# Designing a Binder for a CcdB Family Protein, One Replacement at a Time

The target is a CcdB family protein from Phenylobacterium.

Target sequence: MRQFDVLQNPNSATRQYSPFVVVLQSHHLDPLDTIFLAPLVIDAQRQMSSLDISIEFEGRHLVLAIAEAAGVPRQGLGRALGSVVEHEEEIRRAFDPLMTGF

Starting binder sequence: MSLREALKELVEEILKEFPGSSPKDKEALLKILDSMSDEEFRRNPEEIFFDIALFLLTILNKNAKSPEQRKRFKKKLRELRRAARKESQ

Co-folded model of the target and the binder:
């Protein structure tokens, strides 16, 4: 499992709204039991924020909702289905407002 | 005190204030910073800061009880990141 891998959303209760999740943390945090993920959500009526990134995955238009990142247990996560590593710069820039506070 | 040690102290402070993280992950996170040399930290400060900042900021955004508390910790994290970027250049 690598940074920016796309996984099936492990929470079946939210899977219809958020079919996938994205790994945000790098390998430095591999010793943790928790992994930080952000949801890829279906964007039917979503008000986009500066922390949201438009992603096309498997022919679907989705939104990576970075503000909704959360730690989940590593147990029960599936295999990588793909990657959004080509969006790395956008993802890192979405954290700049959280880091700089301008 | 080194920037790595300063980051470890900030992590400790935030994790004390927001006890919702598992004790095992708190220990593992601090051990990661302890096991790393200052040279290793300086080699890749942005990647390490991104991981740690992501962890801490998601905790702060979901659990901080006041905007002032959240602002204080975010300011400290920004100052450390700025200093780490200067040292890595």
């Amino acid at each position: 499992m690598r940074q920016f891998d796309v996984l099936q959303n492990p929470n079946s209760a939210t899977r219809q709204y958020s079919p996938f999740v994205v790994v945000l943390q790098s390998h430095h945090l591999d010793p943790l039991d928790t992994i930080f993920l952000a949801p890829l959500v279906i964007d039917a009526q979503r008000q986009m924020s500066s922390l949201d990134i438009s992603i096309e995955f498997e022919g679907r238009h989705l939104v990576l909702a970075i503000a909704e990142a959360a730690g989940v247990p590593r147990q029960g996560l599936g295999r990588a289905l793909g990657s959004v590593v080509e969006h790395e710069e956008e993802i890192r820039r979405a954290f700049d407002p959280l880091m700089t506070g301008f | 005190m080194s920037l790595r040690e300063a980051l470890k102290e900030l992590v400790e402070e935030i994790l004390k204030e927001f006890p919702g993280s598992s004790p095992k992950d708190k220990e593992a996170l601090l051990k990661i910073l302890d096991s790393m040399s200052d040279e290793e930290f300086r080699r890749n400060p942005e990647e390490i800061f991104f991981d740690i900042a992501l962890f801490l900021l998601t905790i702060l955004n979901k659990n901080a009880k006041s905007p002032e508390q959240r602002k204080r910790f975010k300011k400290k994290l920004r100052e450390l990141r700025r200093a780490a970027r200067k040292e890595s250049q």

Every structure, contact and outcome described here was computed by a model, and none was measured in an experiment.

## Asparagine in place of Asp51

Asp51 sits on the binder's helix 4. In the starting design its side chain hydrogen-bonded to the target's Ser26, reaching both the side chain and the backbone of that residue, and it packed against Ser26 and Leu29. The replacement, asparagine, is nearly the same size but carries no charge.

The variant was inferior by the score, and the starting design remained the best design so far. Yet Asn51 kept both hydrogen bonds and both packing contacts, and added one with the target's Gln25. Elsewhere, the binder's Arg85 formed a salt bridge with the target's Asp96. The listed contacts therefore do not explain the predicted loss. The removal of the negative charge is the obvious chemical difference, but nothing in the contacts shows how it would matter.

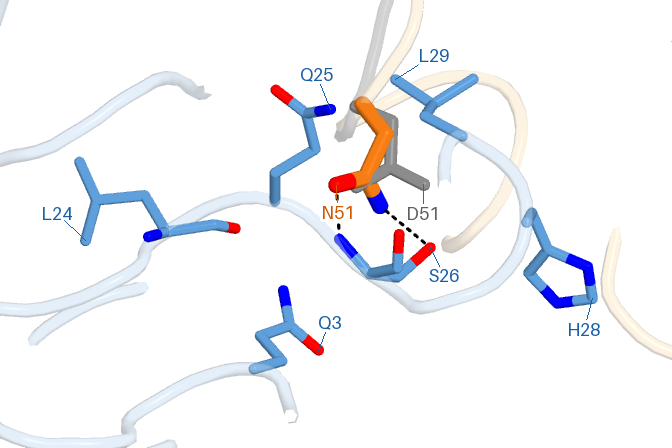
Asparagine (orange) in place of the binder's Asp51 (gray), near the target's Ser26 and Leu29 (blue). Dashes in these pictures mark polar contacts in a single prediction; the description keeps to bonds found in a majority of the models.

## Arginine in place of Leu54

Leu54, one helical turn or so further along helix 4, faced a greasy part of the target. It packed on Leu24, Phe36 and Phe95. Arginine is longer than leucine and carries a positive charge.

By the model, this variant was less likely to bind, so the starting design was kept. The model could not place the altered binder on the target with any confidence, and so there are no new contacts to read. A likely reason is that a charged side chain is costly to bury among aromatic and aliphatic neighbors.

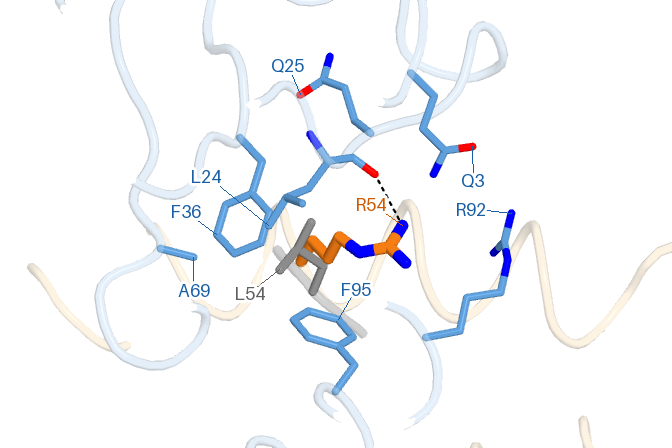
Arginine in place of the binder's Leu54, with the target's Phe36 and Phe95 nearby.

## Asparagine in place of Asp25

Asp25 belongs to helix 2, at another edge of the interface. Its side chain hydrogen-bonded to the backbone of the target's Asp33 and to Thr34, and it packed on Leu32. It also lay close to the acidic side chain of Asp33, an arrangement of like charges that might be expected to cost something. Asparagine keeps the shape and removes the charge.

The replacement was computed to be unfavorable, and the starting design stayed in place. Asn25 retained the hydrogen bonds and the packing, and the clash of like charges was gone. In addition, the binder's Lys74 now packed on the target's Phe102. On contacts alone this variant looks no poorer than its parent, so the reason for its lower ranking remains open. It is a useful caution: relieving an apparent repulsion does not guarantee a predicted gain.

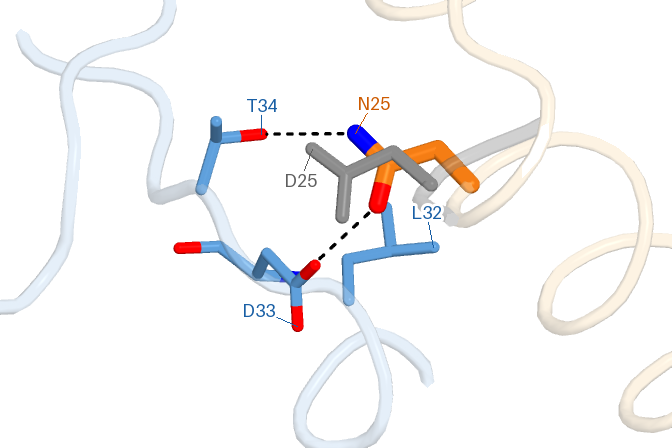
Asparagine in place of the binder's Asp25, beside the target's Leu32, Asp33 and Thr34.

## Proline in place of Leu54

Here position 54 was altered again, still starting from the original design, in which Leu54 packed on the target's Leu24, Phe36 and Phe95. Proline is nonpolar, like leucine, but it fits poorly within a helix because its ring restricts the backbone and removes a backbone hydrogen-bond donor.

A predicted loss followed, and the best design so far was unchanged. Once more the model reached no trustworthy placement of the binder, leaving no contacts to compare. Disruption of helix 4 is the probable cause, since proline does not introduce the charge that arginine did.

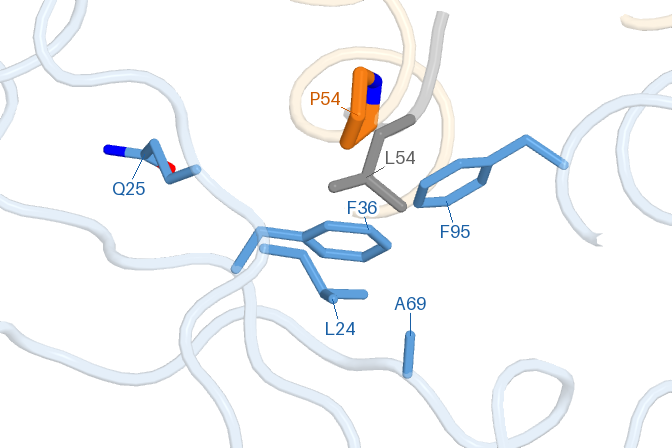
Proline in place of the binder's Leu54, with the target's Leu24, Phe36 and Phe95 nearby.

## Lysine in place of Ala28

Ala28, on helix 2, made a small packing contact with the target's Pro31. Lysine offers a much longer side chain with a positive charge at its end, and the target's acidic Asp33 is close by.

The score hardly separated this variant from its parent, and the starting design was retained. Lys28 did find partners: it hydrogen-bonded to the backbone of Pro31, packed on Leu32 and formed a salt bridge with Asp33. Against that, the binder's Phe55 lost its packing on Leu32. The new contacts may have been offset by this loss, or may add little because the binder's Lys24 already paired with Asp33.

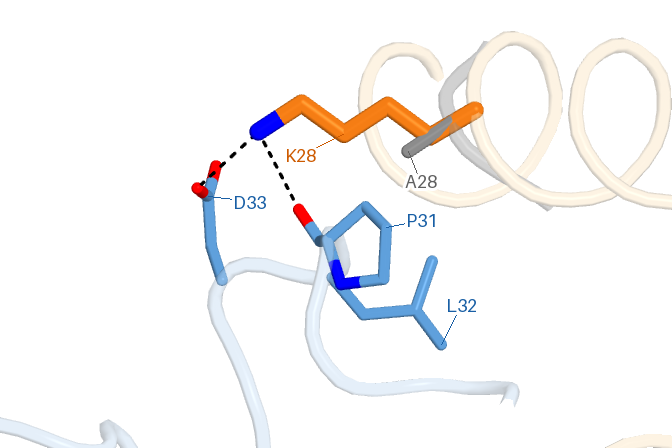
Lysine in place of the binder's Ala28, reaching toward the target's Pro31, Leu32 and Asp33.

## Leucine in place of Phe50

Phe50, on helix 4, packed its aromatic ring on the target's Arg92 and Phe95. Leucine is smaller and not aromatic, though still hydrophobic.

The two designs came out level in the ranking, so the starting design was carried forward. Leu50 packed on Phe95 and Met99, and no longer on Arg92. The surroundings shifted as well: the binder's Glu47 formed a salt bridge with Arg92, Arg85 formed one with Asp96, and Leu54 exchanged Leu24 for Leu98, while Phe55 lost its contact with Phe36. The simplest inference is that a hydrophobic side chain is sufficient here, with gains and losses around it roughly balancing.

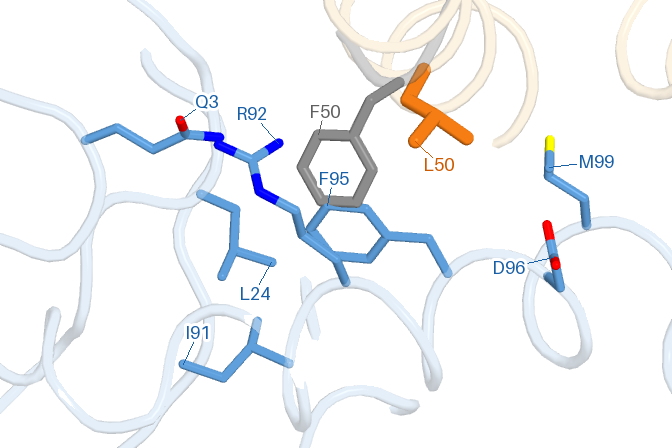
Leucine in place of the binder's Phe50, near the target's Arg92, Phe95 and Met99.

## Arginine in place of Ile52 and leucine in place of Arg78

This variant carried two replacements. Ile52, on helix 4, made only a marginal contact with the target's Leu29, and became arginine. Arg78, on helix 5, used its side chain to hydrogen-bond to the backbone of the target's Met99, and became leucine.

Together they were computed to be strongly unfavorable, a large step down, and the starting design was kept. The model had no confident placement for the complex. Leucine cannot make the hydrogen bond that Arg78 made, which may have contributed, but arginine at position 52 could equally have done the damage. With both changes made at once, the loss cannot be assigned to either.

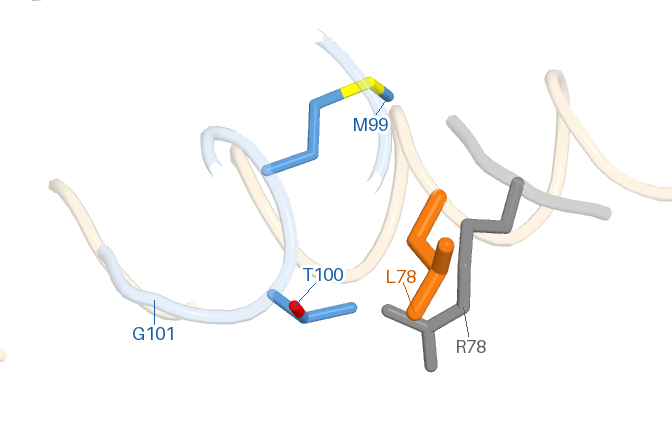
Leucine in place of the binder's Arg78, near the target's Met99, Thr100 and Gly101.

## Alanine in place of Glu87

Glu87 lies near the end of helix 5 and had no lasting contact with the target. Alanine removes its charge and most of its side chain.

There was no real change in the predicted ranking, and the starting design held its place. Ala87 also made no steady contact, although the binder's Lys74 now packed on the target's Leu98. A residue that does not touch the target would be expected to have little direct influence on the interface, which fits this result.

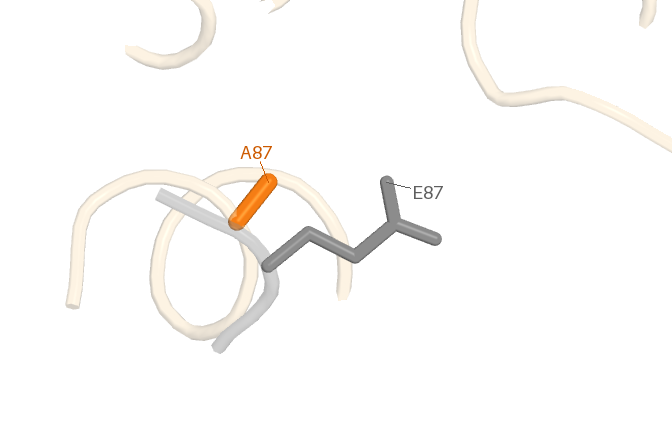
Alanine in place of the binder's Glu87, with the old binder laid onto the new pose; no target residue is close enough to be drawn.

## Valine in place of Leu54

Position 54 had so far been tried with a charged residue and with proline. Valine is a gentler replacement: it is hydrophobic like leucine but slightly smaller. Leu54 still packed on the target's Leu24, Phe36 and Phe95.

By the model, the variant was about as likely to bind as its parent, and the starting design was carried forward. Val54 packed on the same three target residues. Hydrophobic character was preserved, and the small loss of size seems to have mattered little in this setting.

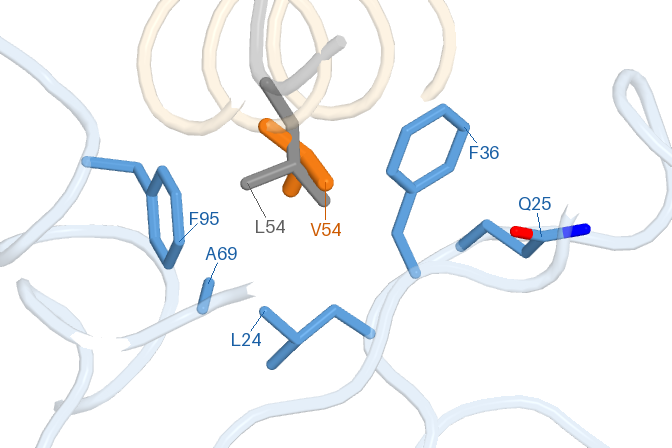
Valine in place of the binder's Leu54, among the target's Leu24, Phe36 and Phe95.

## Tyrosine in place of Arg81

Arg81, on helix 5, formed a salt bridge with the target's Asp96. Tyrosine has no positive charge, but its hydroxyl group can still hydrogen-bond.

The outcome was a near tie, and the starting design was retained. Tyr81 did hydrogen-bond to Asp96, so the acidic residue kept a partner, though of a different kind. That replacement of one polar interaction by another may be why the score scarcely moved.

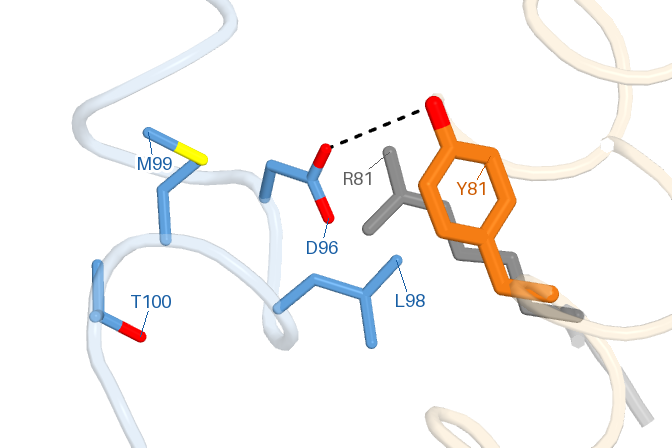
Tyrosine in place of the binder's Arg81, close to the target's Asp96.

## Phenylalanine in place of Leu57

Leu57, on helix 4, packed on the target's Leu98 and Met99. Phenylalanine is larger and brings a flat aromatic ring to the same hydrophobic area.

This variant was superior by the score and became the best design so far. Phe57 kept Leu98 and Met99 and added Phe95. The binder's Arg81 also packed on Asp96, and Arg85 formed a salt bridge with that residue. The Arg85 salt bridge had appeared before in variants that did not improve, so it is a weak explanation. The broader hydrophobic contact of the larger ring is the likelier one.

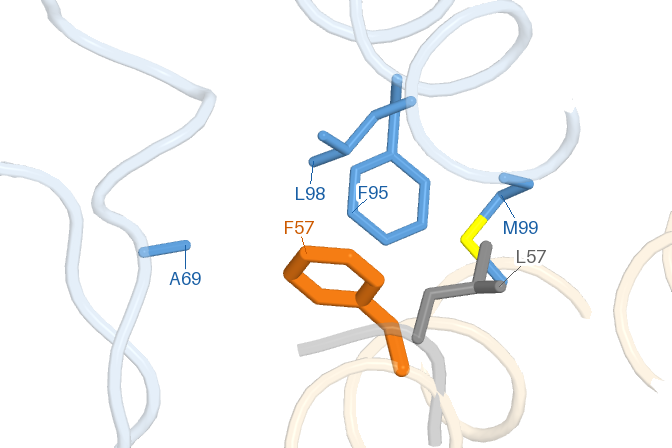
Phenylalanine in place of the binder's Leu57, packed near the target's Phe95, Leu98 and Met99.

## Serine in place of Glu47

With Phe57 now in the design, the next replacement fell at Glu47, near the start of helix 4. Glu47 packed on the target's Ser26 and His28 and hydrogen-bonded to His28. Serine is shorter and uncharged.

The predicted ranking stayed about where it was, and the design with Phe57 was kept. Ser47 made only slight contact with Ser26 and Arg92, so most of what Glu47 had done was gone. Meanwhile Phe50 gained packing on Met99, and Phe57 lost it. The score suggests that the glutamate's contacts were not essential in this variant, though the contacts do not show what made up for them.

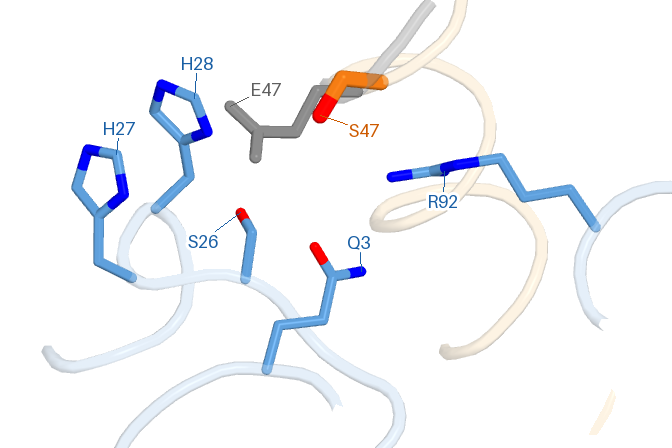
Serine in place of the binder's Glu47, near the target's Ser26, His28 and Arg92.

## Asparagine in place of Asp51, with Phe57 present

The earlier replacement at position 51 was now made in the improved design. As before, Asp51 hydrogen-bonded to the side chain and backbone of the target's Ser26 and packed on Ser26 and Leu29.

This time the variant was neither clearly better nor clearly worse, and the best design so far stayed the same. Asn51 held both hydrogen bonds and the packing, and also touched His28. The binder's Glu47 moved from packing on Ser26 and His28 to a hydrogen bond with Ser26 and a salt bridge with Arg92, and Phe57 lost Met99. Asparagine can evidently maintain the hydrogen bonds in the model, but across the two backgrounds it brought no predicted gain.

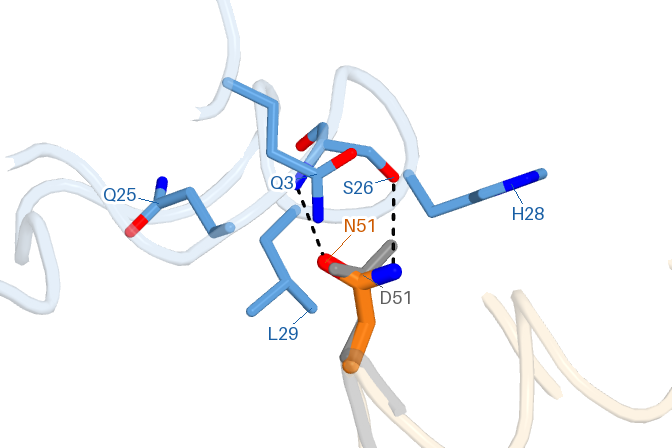
Asparagine in place of the binder's Asp51 in the design with Phe57, near the target's Ser26, His28 and Leu29.

## Lysine in place of Ala53 and leucine in place of Lys74

Two replacements were again made together. Ala53, on helix 4, packed on the target's Met99, and lysine gave it length and a positive charge. Lys74, on helix 5, skimmed past the stretch from Leu98 to Phe102 without settling on any of it, and leucine made it hydrophobic.

The pair was computed to be favorable, and the double variant became the best design so far. Lys53 kept its packing on Met99 and formed a salt bridge with Asp96, while Leu74 packed on Met99. The binder's Arg85 lost its salt bridge with Asp96, and Arg81 its packing there. Opposite charges at one position and hydrophobic contact at the other both offer plausible reasons, but the two were never separated, so the credit stays shared.

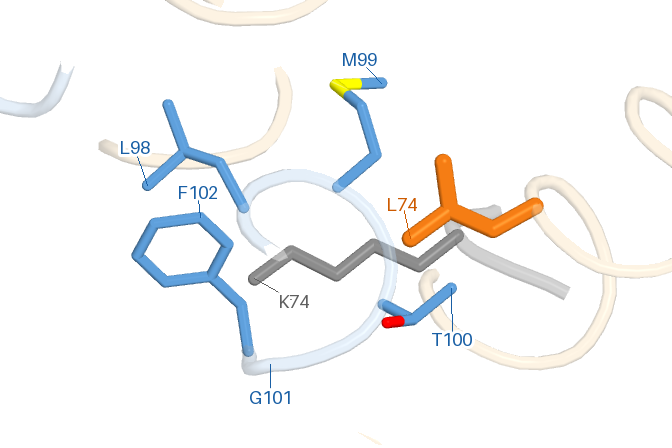
Leucine in place of the binder's Lys74, near the target's Leu98, Met99 and Phe102.

## Valine in place of Leu54, with Lys53, Phe57 and Leu74 present

Valine now returned to position 54, in a changed setting. Leu54 packed on the target's Leu24, Gln25, Phe36 and Phe95.

Here the model gave a predicted gain, and the variant was carried forward as the best design so far. Val54 kept Leu24, Phe36 and Phe95 and gave up Gln25. Around it, the binder's Phe50 packed on Phe4, Phe57 on Ala67 and Thr58 on Ala70. The smaller side chain may have let its neighbors settle more closely on the target. Since the same replacement made no difference in the starting design, its benefit appears to depend on the surrounding residues.

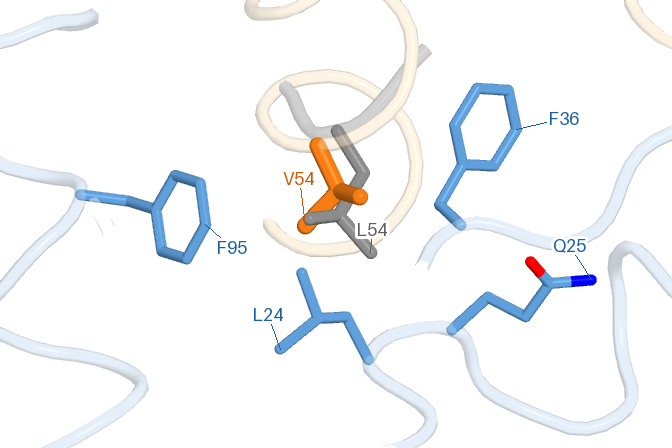
Valine in place of the binder's Leu54 in the improved design, near the target's Leu24, Phe36 and Phe95.

## Glutamate in place of Pro67

Pro67, on helix 5, had no steady contact with the target. Glutamate replaces its ring with a flexible, negatively charged side chain.

The model rated the two designs about equally, and the existing best was kept. Glu67 touched nothing on the target either, and the binder's Phe50 lost its packing on Phe4. As with Glu87, a position away from the interface had little effect on the prediction.

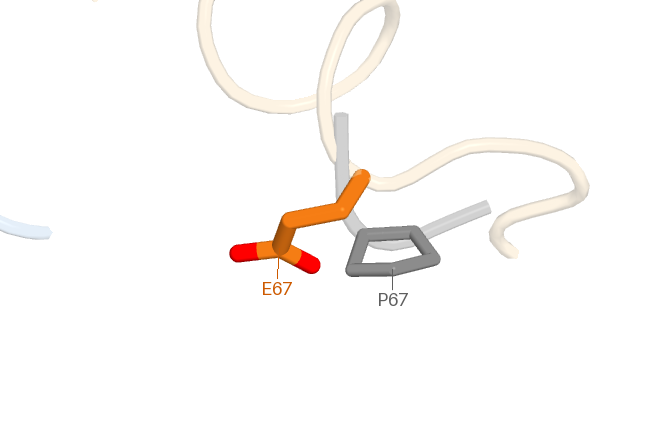
Glutamate in place of the binder's Pro67; no target residue is close enough to be drawn.

## Lysine in place of Asn61

Asn61 lies toward the end of helix 4 and made no steady contact with the target. Lysine is longer and positively charged.

The variant was more likely to bind, by the model, and it became the best design so far. Lys61 hydrogen-bonded through its side chain to the backbone of the target's Ala67 and Ala69, and it packed on Phe102. The added length probably allowed the side chain to reach a part of the target that asparagine had left untouched.

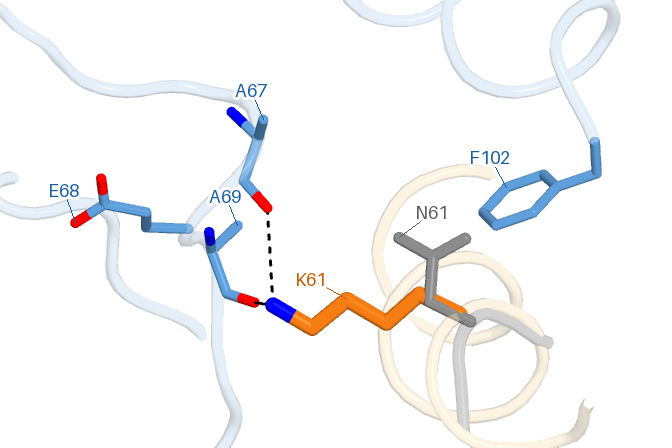
Lysine in place of the binder's Asn61, near the target's Ala67, Ala69 and Phe102.

## Arginine in place of Glu47

Glu47 still packed on the target's Ser26 and His28 and hydrogen-bonded to His28. Arginine reverses the charge at this position and lengthens the side chain.

The result was a large predicted loss, and the design with Lys61 was kept. Arg47 retained the packing and hydrogen bond with His28 but lost Ser26. The binder's Asp51, in turn, lost its packing on Ser26 and its hydrogen bond to that residue's backbone. A positive charge near the target's Arg92 may be unwelcome, which would also fit the milder result with neutral serine.

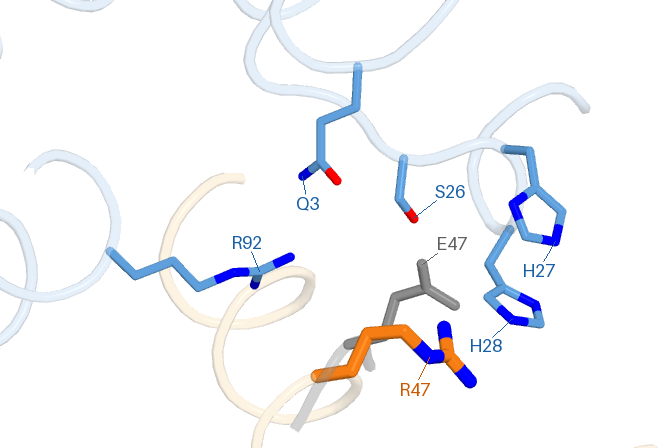
Arginine in place of the binder's Glu47, near the target's Ser26, His28 and Arg92.

## Valine in place of Thr58

Thr58, on helix 4, packed on the target's Phe36 and Ala70. Valine is similar in size but has no hydroxyl group.

No meaningful difference was predicted, and the best design so far was again unchanged. Val58 packed on Phe36 and Ala70 and added Ala69. The similar shape of the two side chains probably explains the similar ranking, with the extra contact adding little.

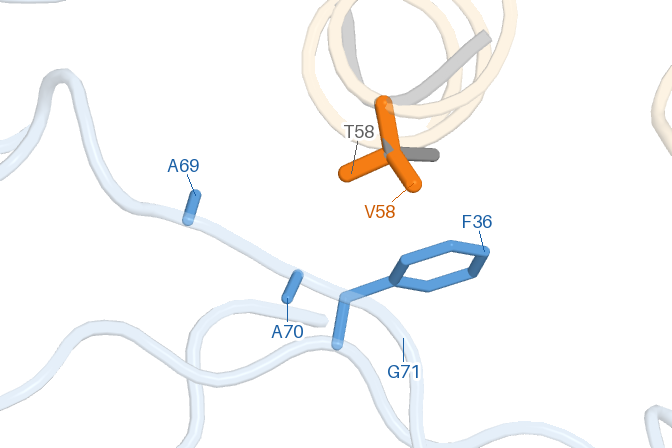
Valine in place of the binder's Thr58, near the target's Phe36, Ala69 and Ala70.

## The final design

The best design overall is the one carrying Lys53, Val54, Phe57, Lys61 and Leu74. It ranked far above the starting design, and the model was confident in its predicted interface.

Final binder sequence: MSLREALKELVEEILKEFPGSSPKDKEALLKILDSMSDEEFRRNPEEIFFDIKVFLFTILKKNAKSPEQRKRFLKKLRELRRAARKESQ

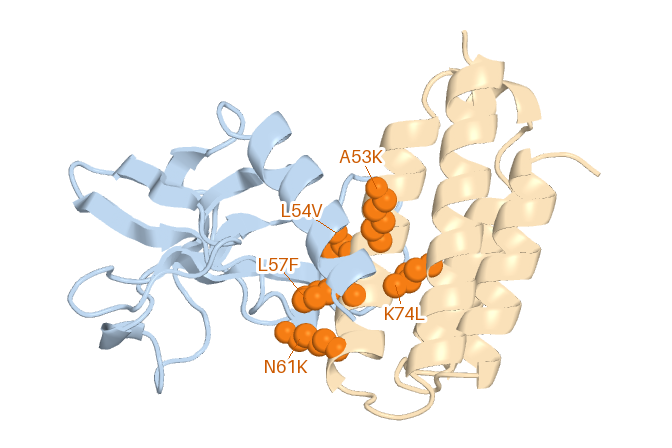
The whole final complex, with the target in pale blue, the binder in pale orange and the side chains that differ from the start as orange spheres.

## What this target wants from a binder

The predictions favor a hydrophobic center on helix 4, set against the target's Leu24, Phe36, Phe95 and Leu98. Position 57 gained from a large aromatic side chain. Position 54 needs a compact hydrophobic one: valine was level with leucine at first and better later, whereas arginine and proline both cost the design its confident placement. Position 50 accepted leucine as well as phenylalanine, and position 58 accepted valine as well as threonine.

Around that center, charge should match the target. Asp96 is served by basic residues at positions 53 and 81, although tyrosine at 81 did about as well. Lysine at 61 was favored for reaching the backbone of Ala67 and Ala69. Leucine at 74 and lysine at 53 are worth keeping together, because their separate contributions are unknown.

At the other edge, the predictions favor keeping Asp25, which hydrogen-bonds to Asp33 and Thr34, and give no reason to exchange Asp51, which hydrogen-bonds to Ser26. Glutamate or serine is acceptable at position 47, but arginine is best avoided there. The combination of arginine at 52 and leucine at 78 should also be avoided, without blaming either alone. Changes at positions 67 and 87, away from the target, offered little.

The broader lesson is to fill the hydrophobic center, place charges opposite their partners, and retest a neutral replacement once its neighbors have changed.